Interviewer: The target is an ABM domain-containing protein from an unclassified Marinomonas, and the starting design is an 81-residue minibinder.

Target sequence: MSNPVTILAPIKLAQGVTEAELLVASDTFQKEFVDHEACILRRELVKKSDTEYLDIVQFSDEQSVYQIMEKEQNHPVCQAFFALMSFSEEELASPLPIYQSLTTHTA

Starting binder sequence: NRIEGFDPKSPEDHKEVFRRLKKYIKSLVKADDADNFQEKIKKFLVDLLGDNAKYFLSGYQLFLLGKLYDRLKEEYKAANQ

The predicted pose of the binder on its target:
Amino acid sequence: MSNPVTILAPIKLAQGVTEAELLVASDTFQKEFVDHEACILRRELVKKSDTEYLDIVQFSDEQSVYQIMEKEQNHPVCQAFFALMSFSEEELASPLPIYQSLTTHTA
Amino acid sequence: NRIEGFDPKSPEDHKEVFRRLKKYIKSLVKADDADNFQEKIKKFLVDLLGDNAKYFLSGYQLFLLGKLYDRLKEEYKAANQ
Repeated sequence: MSNPVTILAPIKLAQGVTEAELLVASDTFQKEFVDHEACILRRELVKKSDTEYLDIVQFSDEQSVYQIMEKEQNHPVCQAFFALMSFSEEELASPLPIYQSLTTHTA
Repeated sequence: NRIEGFDPKSPEDHKEVFRRLKKYIKSLVKADDADNFQEKIKKFLVDLLGDNAKYFLSGYQLFLLGKLYDRLKEEYKAANQ
């Protein structure tokens, strides 16, 4: 039995970064990092506005989230993806938005 | 001073940890000390939170804390011209 969780990771683009650049970097991140991680069950990048996106990522369990977070440290592909983003101190001062995944329906 | 009883879902607890972390980063900026920055941040957080440090040690958060150091260094230089 698993207790899957879903992370809602906000993305704000850094000054001068385009959506096209984000999508290329997202594809690289998927292929070079995410696809190799069996504990990452589902990922969807969605758009809120021209500068605000949300990366929705489902993990096998909460411990997997922290294991992936540790693997991202000093990972060149992950760092290249992060470099496209602006940050706020509010983001650094806030809990990670982790949700228990209750059920998933697919068409 | 170690934080006892940290609640990973509490916005207030996260804000207090960040307040202490930012103060520490400011001290590194004033000392012009970027050597082994991520290891210093990890040690500070482990000393502050013990096992609860894991909630603050993502690769993304460590990357952003490096950016915060750079921003605070520019602010410090501007304020001391």

How does the binder sit?

Designer: Mostly through its fourth helix. There, Tyr60, Phe63, Leu64, Leu65 and Leu68 cover a largely nonpolar target surface including Phe82, Phe87 and Leu92, while Gly59 makes a backbone hydrogen bond with the target's Met69. From the first helix, His14 and Phe18 lie along the target's Glu89 to Pro95 stretch, and Lys22 forms a salt bridge with Glu89. All structures and binding effects here are computed and would need testing by experiment.

Interviewer: Does changing the binder's Leu62 to Phe disrupt association with the target?

Designer: No, predicted association is about the same. Either side chain rests against the target's Gln73, so the ring appears to add bulk without finding a new partner. The starting design remains the baseline.

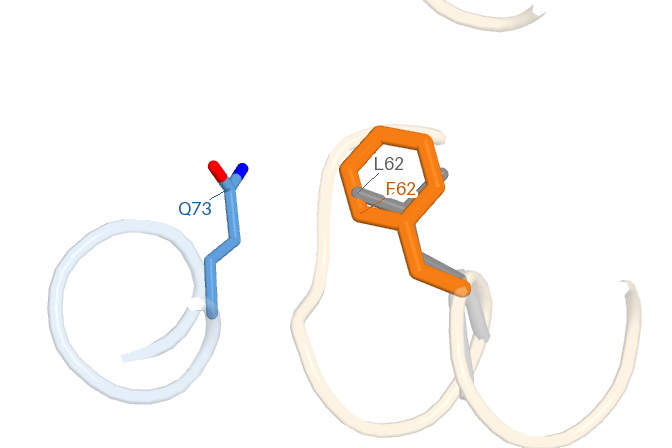
Leu62 to Phe beside Gln73, with the old side chain in gray, the new one in orange and target residues in blue. Here and below, any dashes link polar atoms that lie close in one sampled model; the text goes by what most predictions agree on, which may be fewer bonds.

Interviewer: Does Leu68 to Val give better affinity than the baseline has?

Designer: No, predicted affinity is poorer. From the fourth helix, leucine reaches the target's Phe87 and Glu89, but valine reaches only Phe87. Shorter and less suited to helices, it probably fills this spot less well. Leu68 stays.

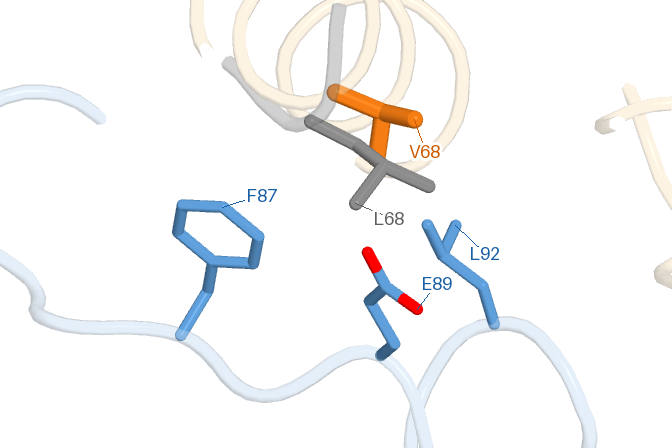
Leu68 to Val, with the target's Phe87, Glu89 and Leu92.

Interviewer: Does Leu65 to Met improve complementarity at the interface?

Designer: Yes, modelled binding improves. Both residues lie against the target's Leu92, and now the binder's Gln61 does too, although Lys22 loses some contact with Glu89. The flexible, unbranched methionine may let the helix settle more comfortably around Leu92. This candidate becomes the baseline.

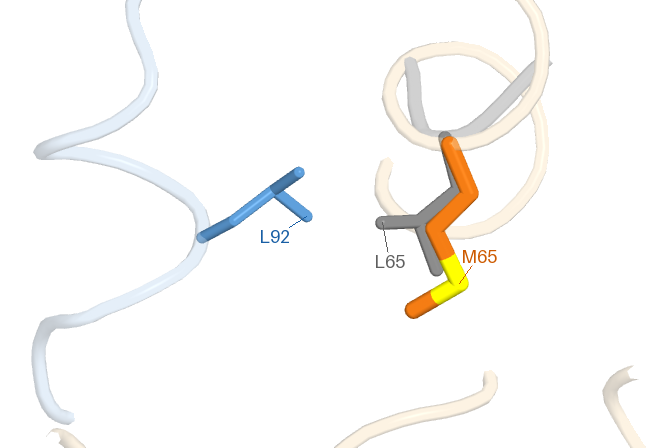
Leu65 to Met, with the target's Leu92.

Interviewer: Does Pro11 to Ser weaken or strengthen the association?

Designer: Neither, in the prediction. This first-helix position only grazes the target's Ala93 and Pro95 with either residue, so little seems to depend on it. The baseline keeps proline.

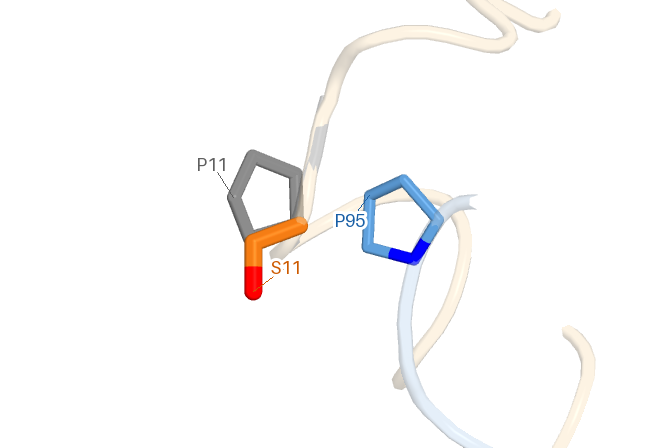
Pro11 to Ser, with the target's Pro95.

Interviewer: Gain, loss or no change from His14 to Gly together with Tyr55 to Arg?

Designer: A large predicted loss. His14 lies against the target's Ser94 and Pro95, whereas glycine merely brushes Ala93. In the third helix, Arg55 keeps tyrosine's contact with the target's Tyr66, adds a hydrogen bond to it and reaches Pro95. Stripping a side chain from the first helix could outweigh those additions, but the two effects can't be separated. Neither substitution is kept.

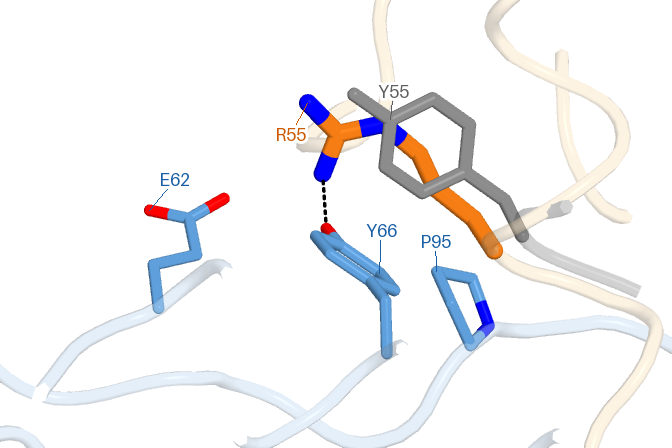
Tyr55 to Arg, with the target's Glu62, Tyr66 and Pro95.

Interviewer: How should Gln38 to Lys with Met65 to Leu rank against the baseline?

Designer: Below it in predicted binding. Gln38, in the second helix, hardly meets the target, while lysine hydrogen-bonds to the backbone of Gln73. Leu65 still touches the target's Leu92, but the binder's Gln61 no longer does. Since methionine alone outranks leucine here, the reversal is a plausible cause, and the lysine's own effect is unknown. The baseline stands.

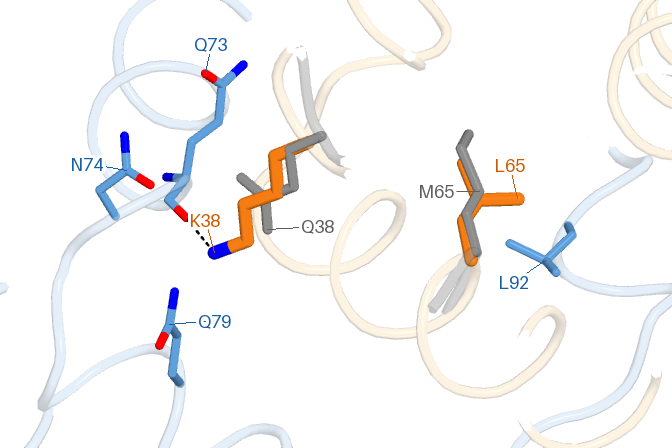
Gln38 to Lys and Met65 to Leu, with the target's Gln73, Asn74, Gln79 and Leu92.

Interviewer: Does Lys22 to Ile disrupt the association?

Designer: Yes, it is predicted to weaken. Isoleucine can't replace the salt bridge to the target's Glu89 and finds no lasting contact of its own. The binder's Leu68 also slips off Phe87. A positive charge appears useful opposite this glutamate, and Lys22 stays.

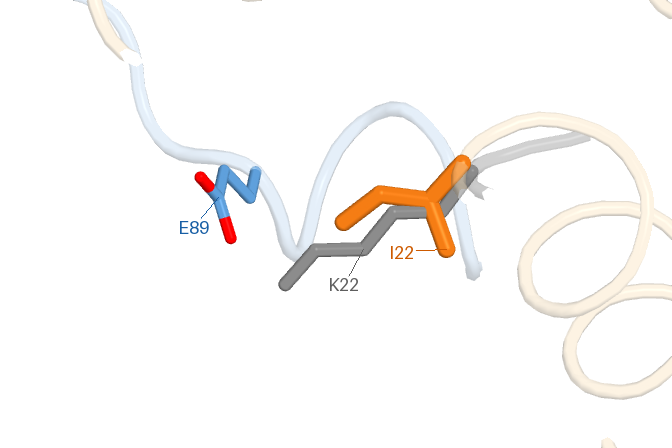
Lys22 to Ile, with the target's Glu89.

Interviewer: Does Leu68 to Gly give better affinity than the baseline has?

Designer: No, expected affinity is far poorer. Leucine's contact with the target's Phe87 disappears, Glu89 is scarcely reached, and the binder's Arg71 loses Phe87 as well. Glycine likely leaves a gap and loosens the helix. With the milder loss from valine, this suggests the position needs leucine's bulk, so the baseline keeps it.

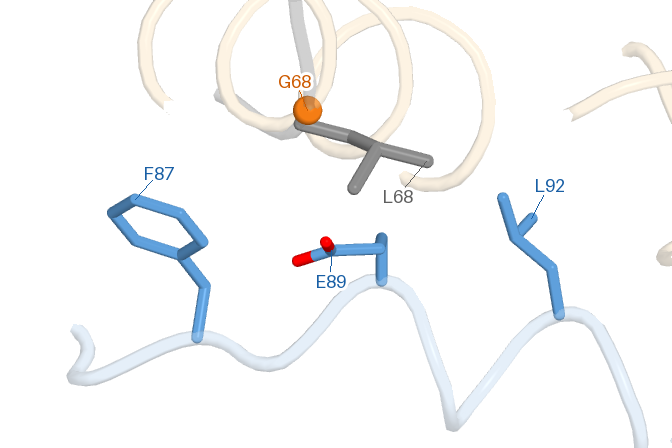
Leu68 to Gly, with the target's Phe87, Glu89 and Leu92.

Interviewer: Does Gly59 to Ile improve complementarity?

Designer: No, predicted binding is much worse, and the candidate is dropped. Glycine sits at the start of the fourth helix, its backbone hydrogen-bonded to that of the target's Met69. With isoleucine the binder can't be placed reliably, so its contacts are uncertain. My inference is that such a close approach leaves no room for a bulky side chain.

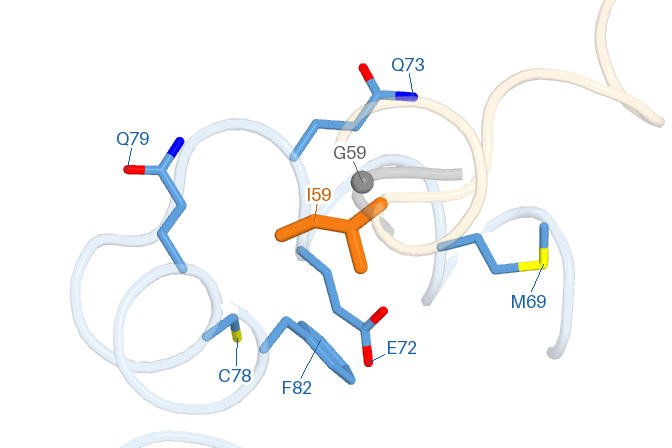
Gly59 to Ile, with the target's Met69, Glu72, Gln73, Cys78, Gln79 and Phe82.

Interviewer: Does Tyr60 to Lys weaken or strengthen the association?

Designer: It strengthens it, according to the prediction. Tyrosine lies against the target's Phe82 and Met85 and hydrogen-bonds to Glu91. Lysine keeps Phe82 and Met85 but bonds to the backbone of Pro10 instead. Its hydrocarbon stem and charged tip seem to suit this mixed site.

Elsewhere, the binder's Phe63 gains the target's Gln79 and Lys67 bonds to the backbone of Ala83, while Gln61, Leu64 and Met65 lose Leu92. The helix may be reseating, so the benefit needn't all be local. This is the new baseline.

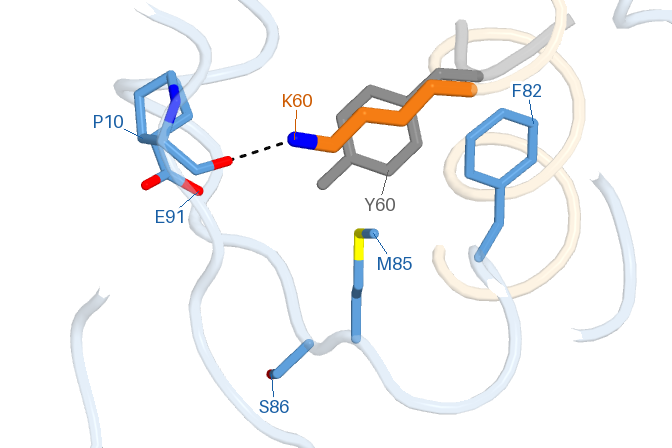
Tyr60 to Lys, with the target's Pro10, Phe82, Met85, Ser86 and Glu91.

Interviewer: Gain, loss or no change from Tyr55 to Leu?

Designer: A predicted loss. Leucine still meets the target's Tyr66, and the binder's Lys54 joins it, so the contacts alone don't explain the result. A flat aromatic ring may simply fit Tyr66 better. Tyr55 stays.

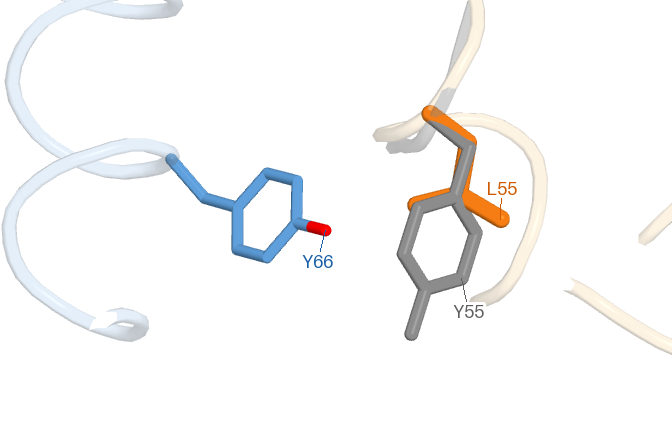
Tyr55 to Leu, with the target's Tyr66.

Interviewer: Where does Lys54 to Glu with Leu68 to Gln rank?

Designer: Far below the baseline in modelled binding. Glu54, in the third helix, rests on the target's Tyr66, which lysine only skims. Gln68 trades leucine's contact with Phe87 for a hydrogen bond to Glu89. The binder's Arg71 also loses Phe87, and Lys60 loses Met85. Uncovering Phe87 may be costly, though the charge reversal at 54 could contribute. Neither is carried forward.

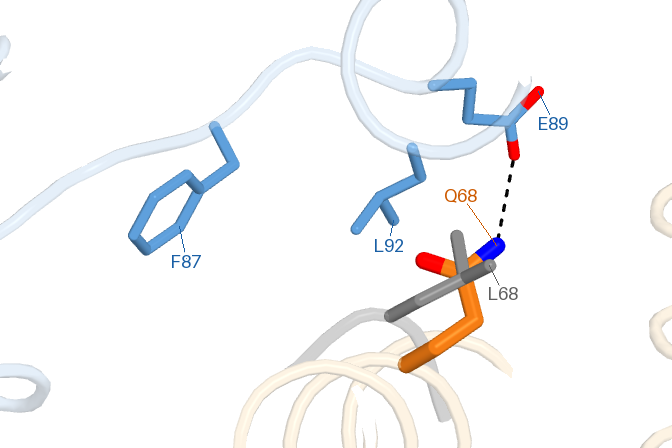
Leu68 to Gln, with the target's Phe87, Glu89 and Leu92.

Interviewer: Does Gln38 to Leu with Lys67 to Leu disrupt the association?

Designer: Yes, computed association is weaker. Leu38 loses glutamine's faint touch on the target's Gln73. In the fourth helix, Leu67 keeps lysine's contact with Phe87 but can't make its hydrogen bonds to the backbone of Ala83 and Met85. Those bonds look like the likelier loss, though the pairing leaves that unproven. The baseline is unchanged.

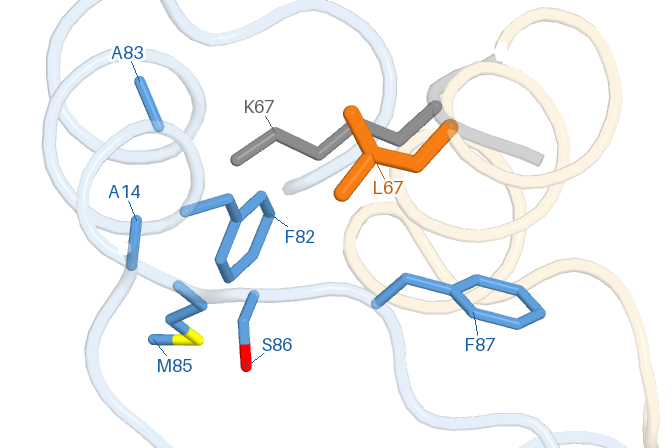
Lys67 to Leu, with the target's Ala14, Phe82, Ala83, Met85, Ser86 and Phe87.

Interviewer: Does Lys67 to Ile with Leu68 to Phe give better affinity?

Designer: No, predicted affinity is far poorer. Ile67 touches the target's Phe87 but gives up lysine's backbone hydrogen bonds. Phe68 lies against Glu89 instead of Phe87, and the binder's Lys22 loses some contact with Glu89. Either substitution could be responsible, and extra nonpolar bulk doesn't seem to guarantee a fit. Both are set aside.

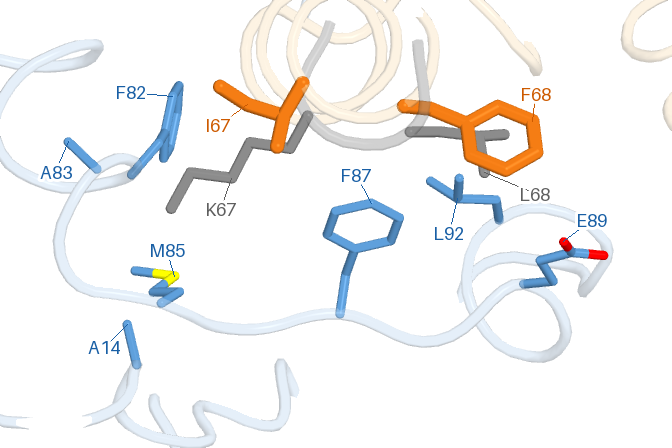
Lys67 to Ile and Leu68 to Phe, with the target's Ala14, Phe82, Ala83, Met85, Phe87, Glu89 and Leu92.

Interviewer: Does Gly59 to Leu improve complementarity?

Designer: No, modelled binding worsens sharply. Leucine touches the target's Glu72, Gln73, Cys78, Gln79 and Phe82, but the backbone bond to Met69 is gone, as is the bond from the binder's Lys67 to Ala83. As with isoleucine, the side chain probably prevents a close approach, and its new contacts don't compensate. Gly59 stays.

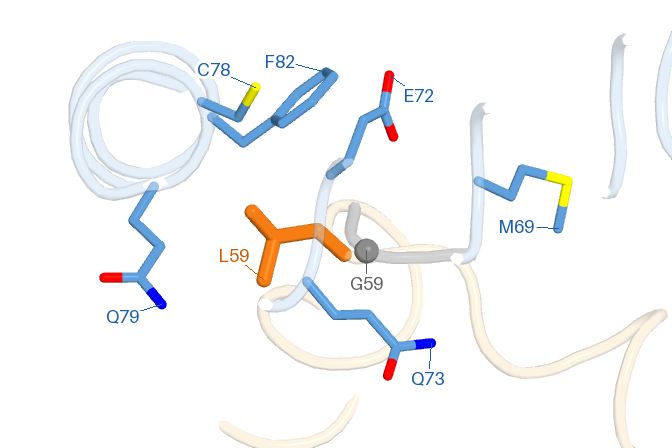
Gly59 to Leu, with the target's Met69, Glu72, Gln73, Cys78, Gln79 and Phe82.

Interviewer: Does Lys42 to Ser weaken or strengthen the association?

Designer: It is predicted to do neither. Lysine reaches from the second helix to hydrogen-bond with the target's Gln73, while serine makes no sustained contact. That bond seems worth little, perhaps because water can take its place. The baseline retains lysine.

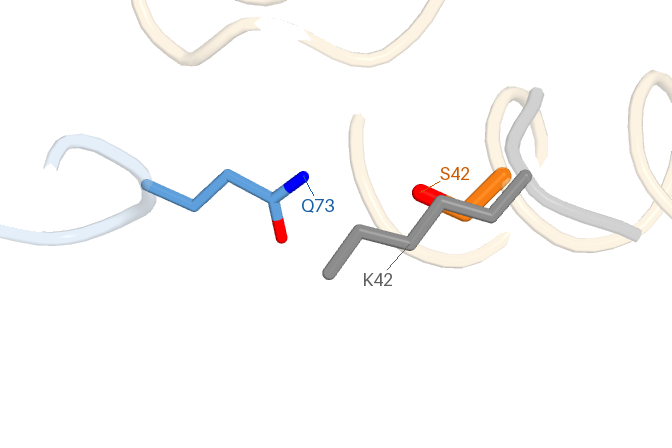
Lys42 to Ser, with the target's Gln73.

Interviewer: Gain, loss or no change from Phe56 to Val with Gln61 to Arg?

Designer: A predicted gain. Neither old residue has a stable target contact in the baseline. Val56, in the third helix, just brushes the target's Met69, while Arg61 reaches from the fourth to hydrogen-bond with the backbone of Ser94. The binder's Leu64 and Met65 regain Leu92, though Leu57 loses its backbone bond to Gln73. Arginine's reach is an appealing explanation, but valine may matter too. Both enter the baseline.

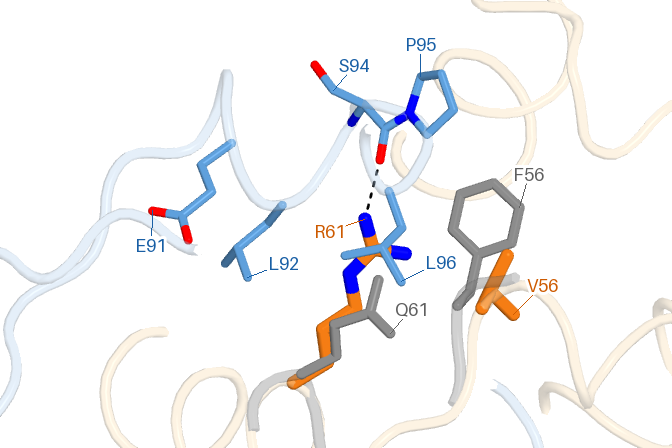
Gln61 to Arg and Phe56 to Val, with the target's Glu91, Leu92, Ser94, Pro95 and Leu96.

Interviewer: How should Ser58 to Ala rank against the baseline?

Designer: About level in predicted binding. In the loop before the fourth helix, alanine keeps serine's contact with the target's Met69 and adds Leu96. The binder's Leu57 regains its bond to Gln73 and Arg61 gains Glu91 and Leu92, while Met65 loses Leu92. Either small residue appears acceptable, and Ser58 stays.

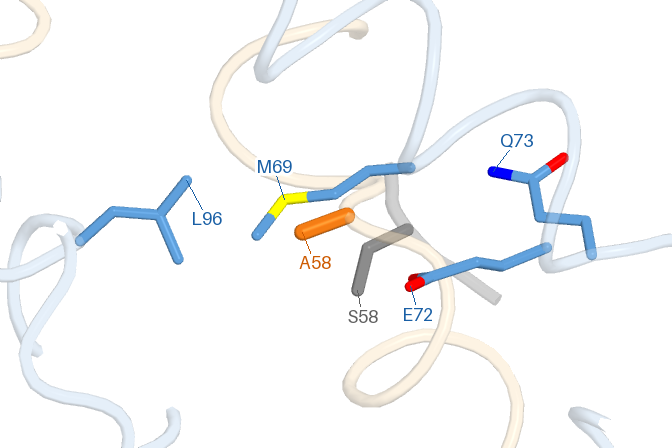
Ser58 to Ala, with the target's Met69, Glu72, Gln73 and Leu96.

Interviewer: Which design comes out best overall?

Designer: The one combining Phe56 to Val, Tyr60 to Lys, Gln61 to Arg and Leu65 to Met. Its predicted binding is far better than the starting design's, and its interface is modelled with confidence. In that model, Lys60 also forms a salt bridge with the target's Glu91.

Final binder sequence: NRIEGFDPKSPEDHKEVFRRLKKYIKSLVKADDADNFQEKIKKFLVDLLGDNAKYVLSGKRLFLMGKLYDRLKEEYKAANQ

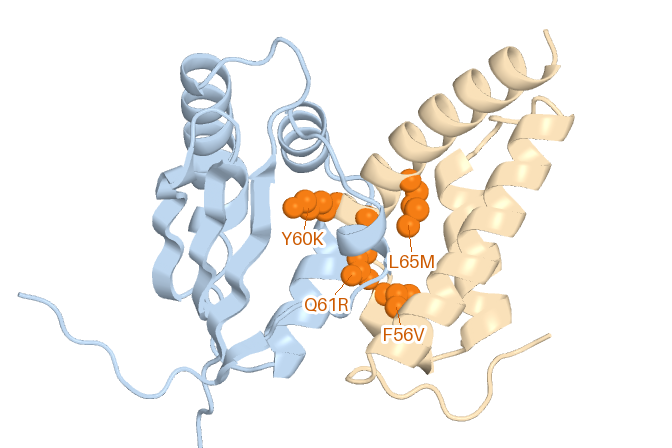
The final complex, with the target in pale blue, the binder in pale orange and side chains that differ from the start as orange spheres.

Interviewer: So what does this target want from a binder?

Designer: The predictions favor a closely seated fourth helix, with glycine at 59 against the target's Met69, leucine at 68 on Phe87 and methionine at 65 by Leu92. The binder's Phe18, Phe63 and Leu64 supply further nonpolar contact, though no candidate varies them.

Around that core, they favor long, positively charged side chains: Lys22 for the target's Glu89, Lys60 for Glu91 and the Pro10 backbone and, on evidence from paired substitutions only, Lys67 and Arg61 for other backbone groups. Tyrosine at 55 is preferred to leucine against the target's Tyr66, and His14 is probably worth keeping. Binder positions 11, 42, 58 and 62 tolerate the substitutions tried.

The predictions argue against adding bulk at 59, shrinking Leu68, or replacing the lysine at 22, and probably the one at 67, with a nonpolar residue, which can't supply the charge or hydrogen bonds those sites appear to need.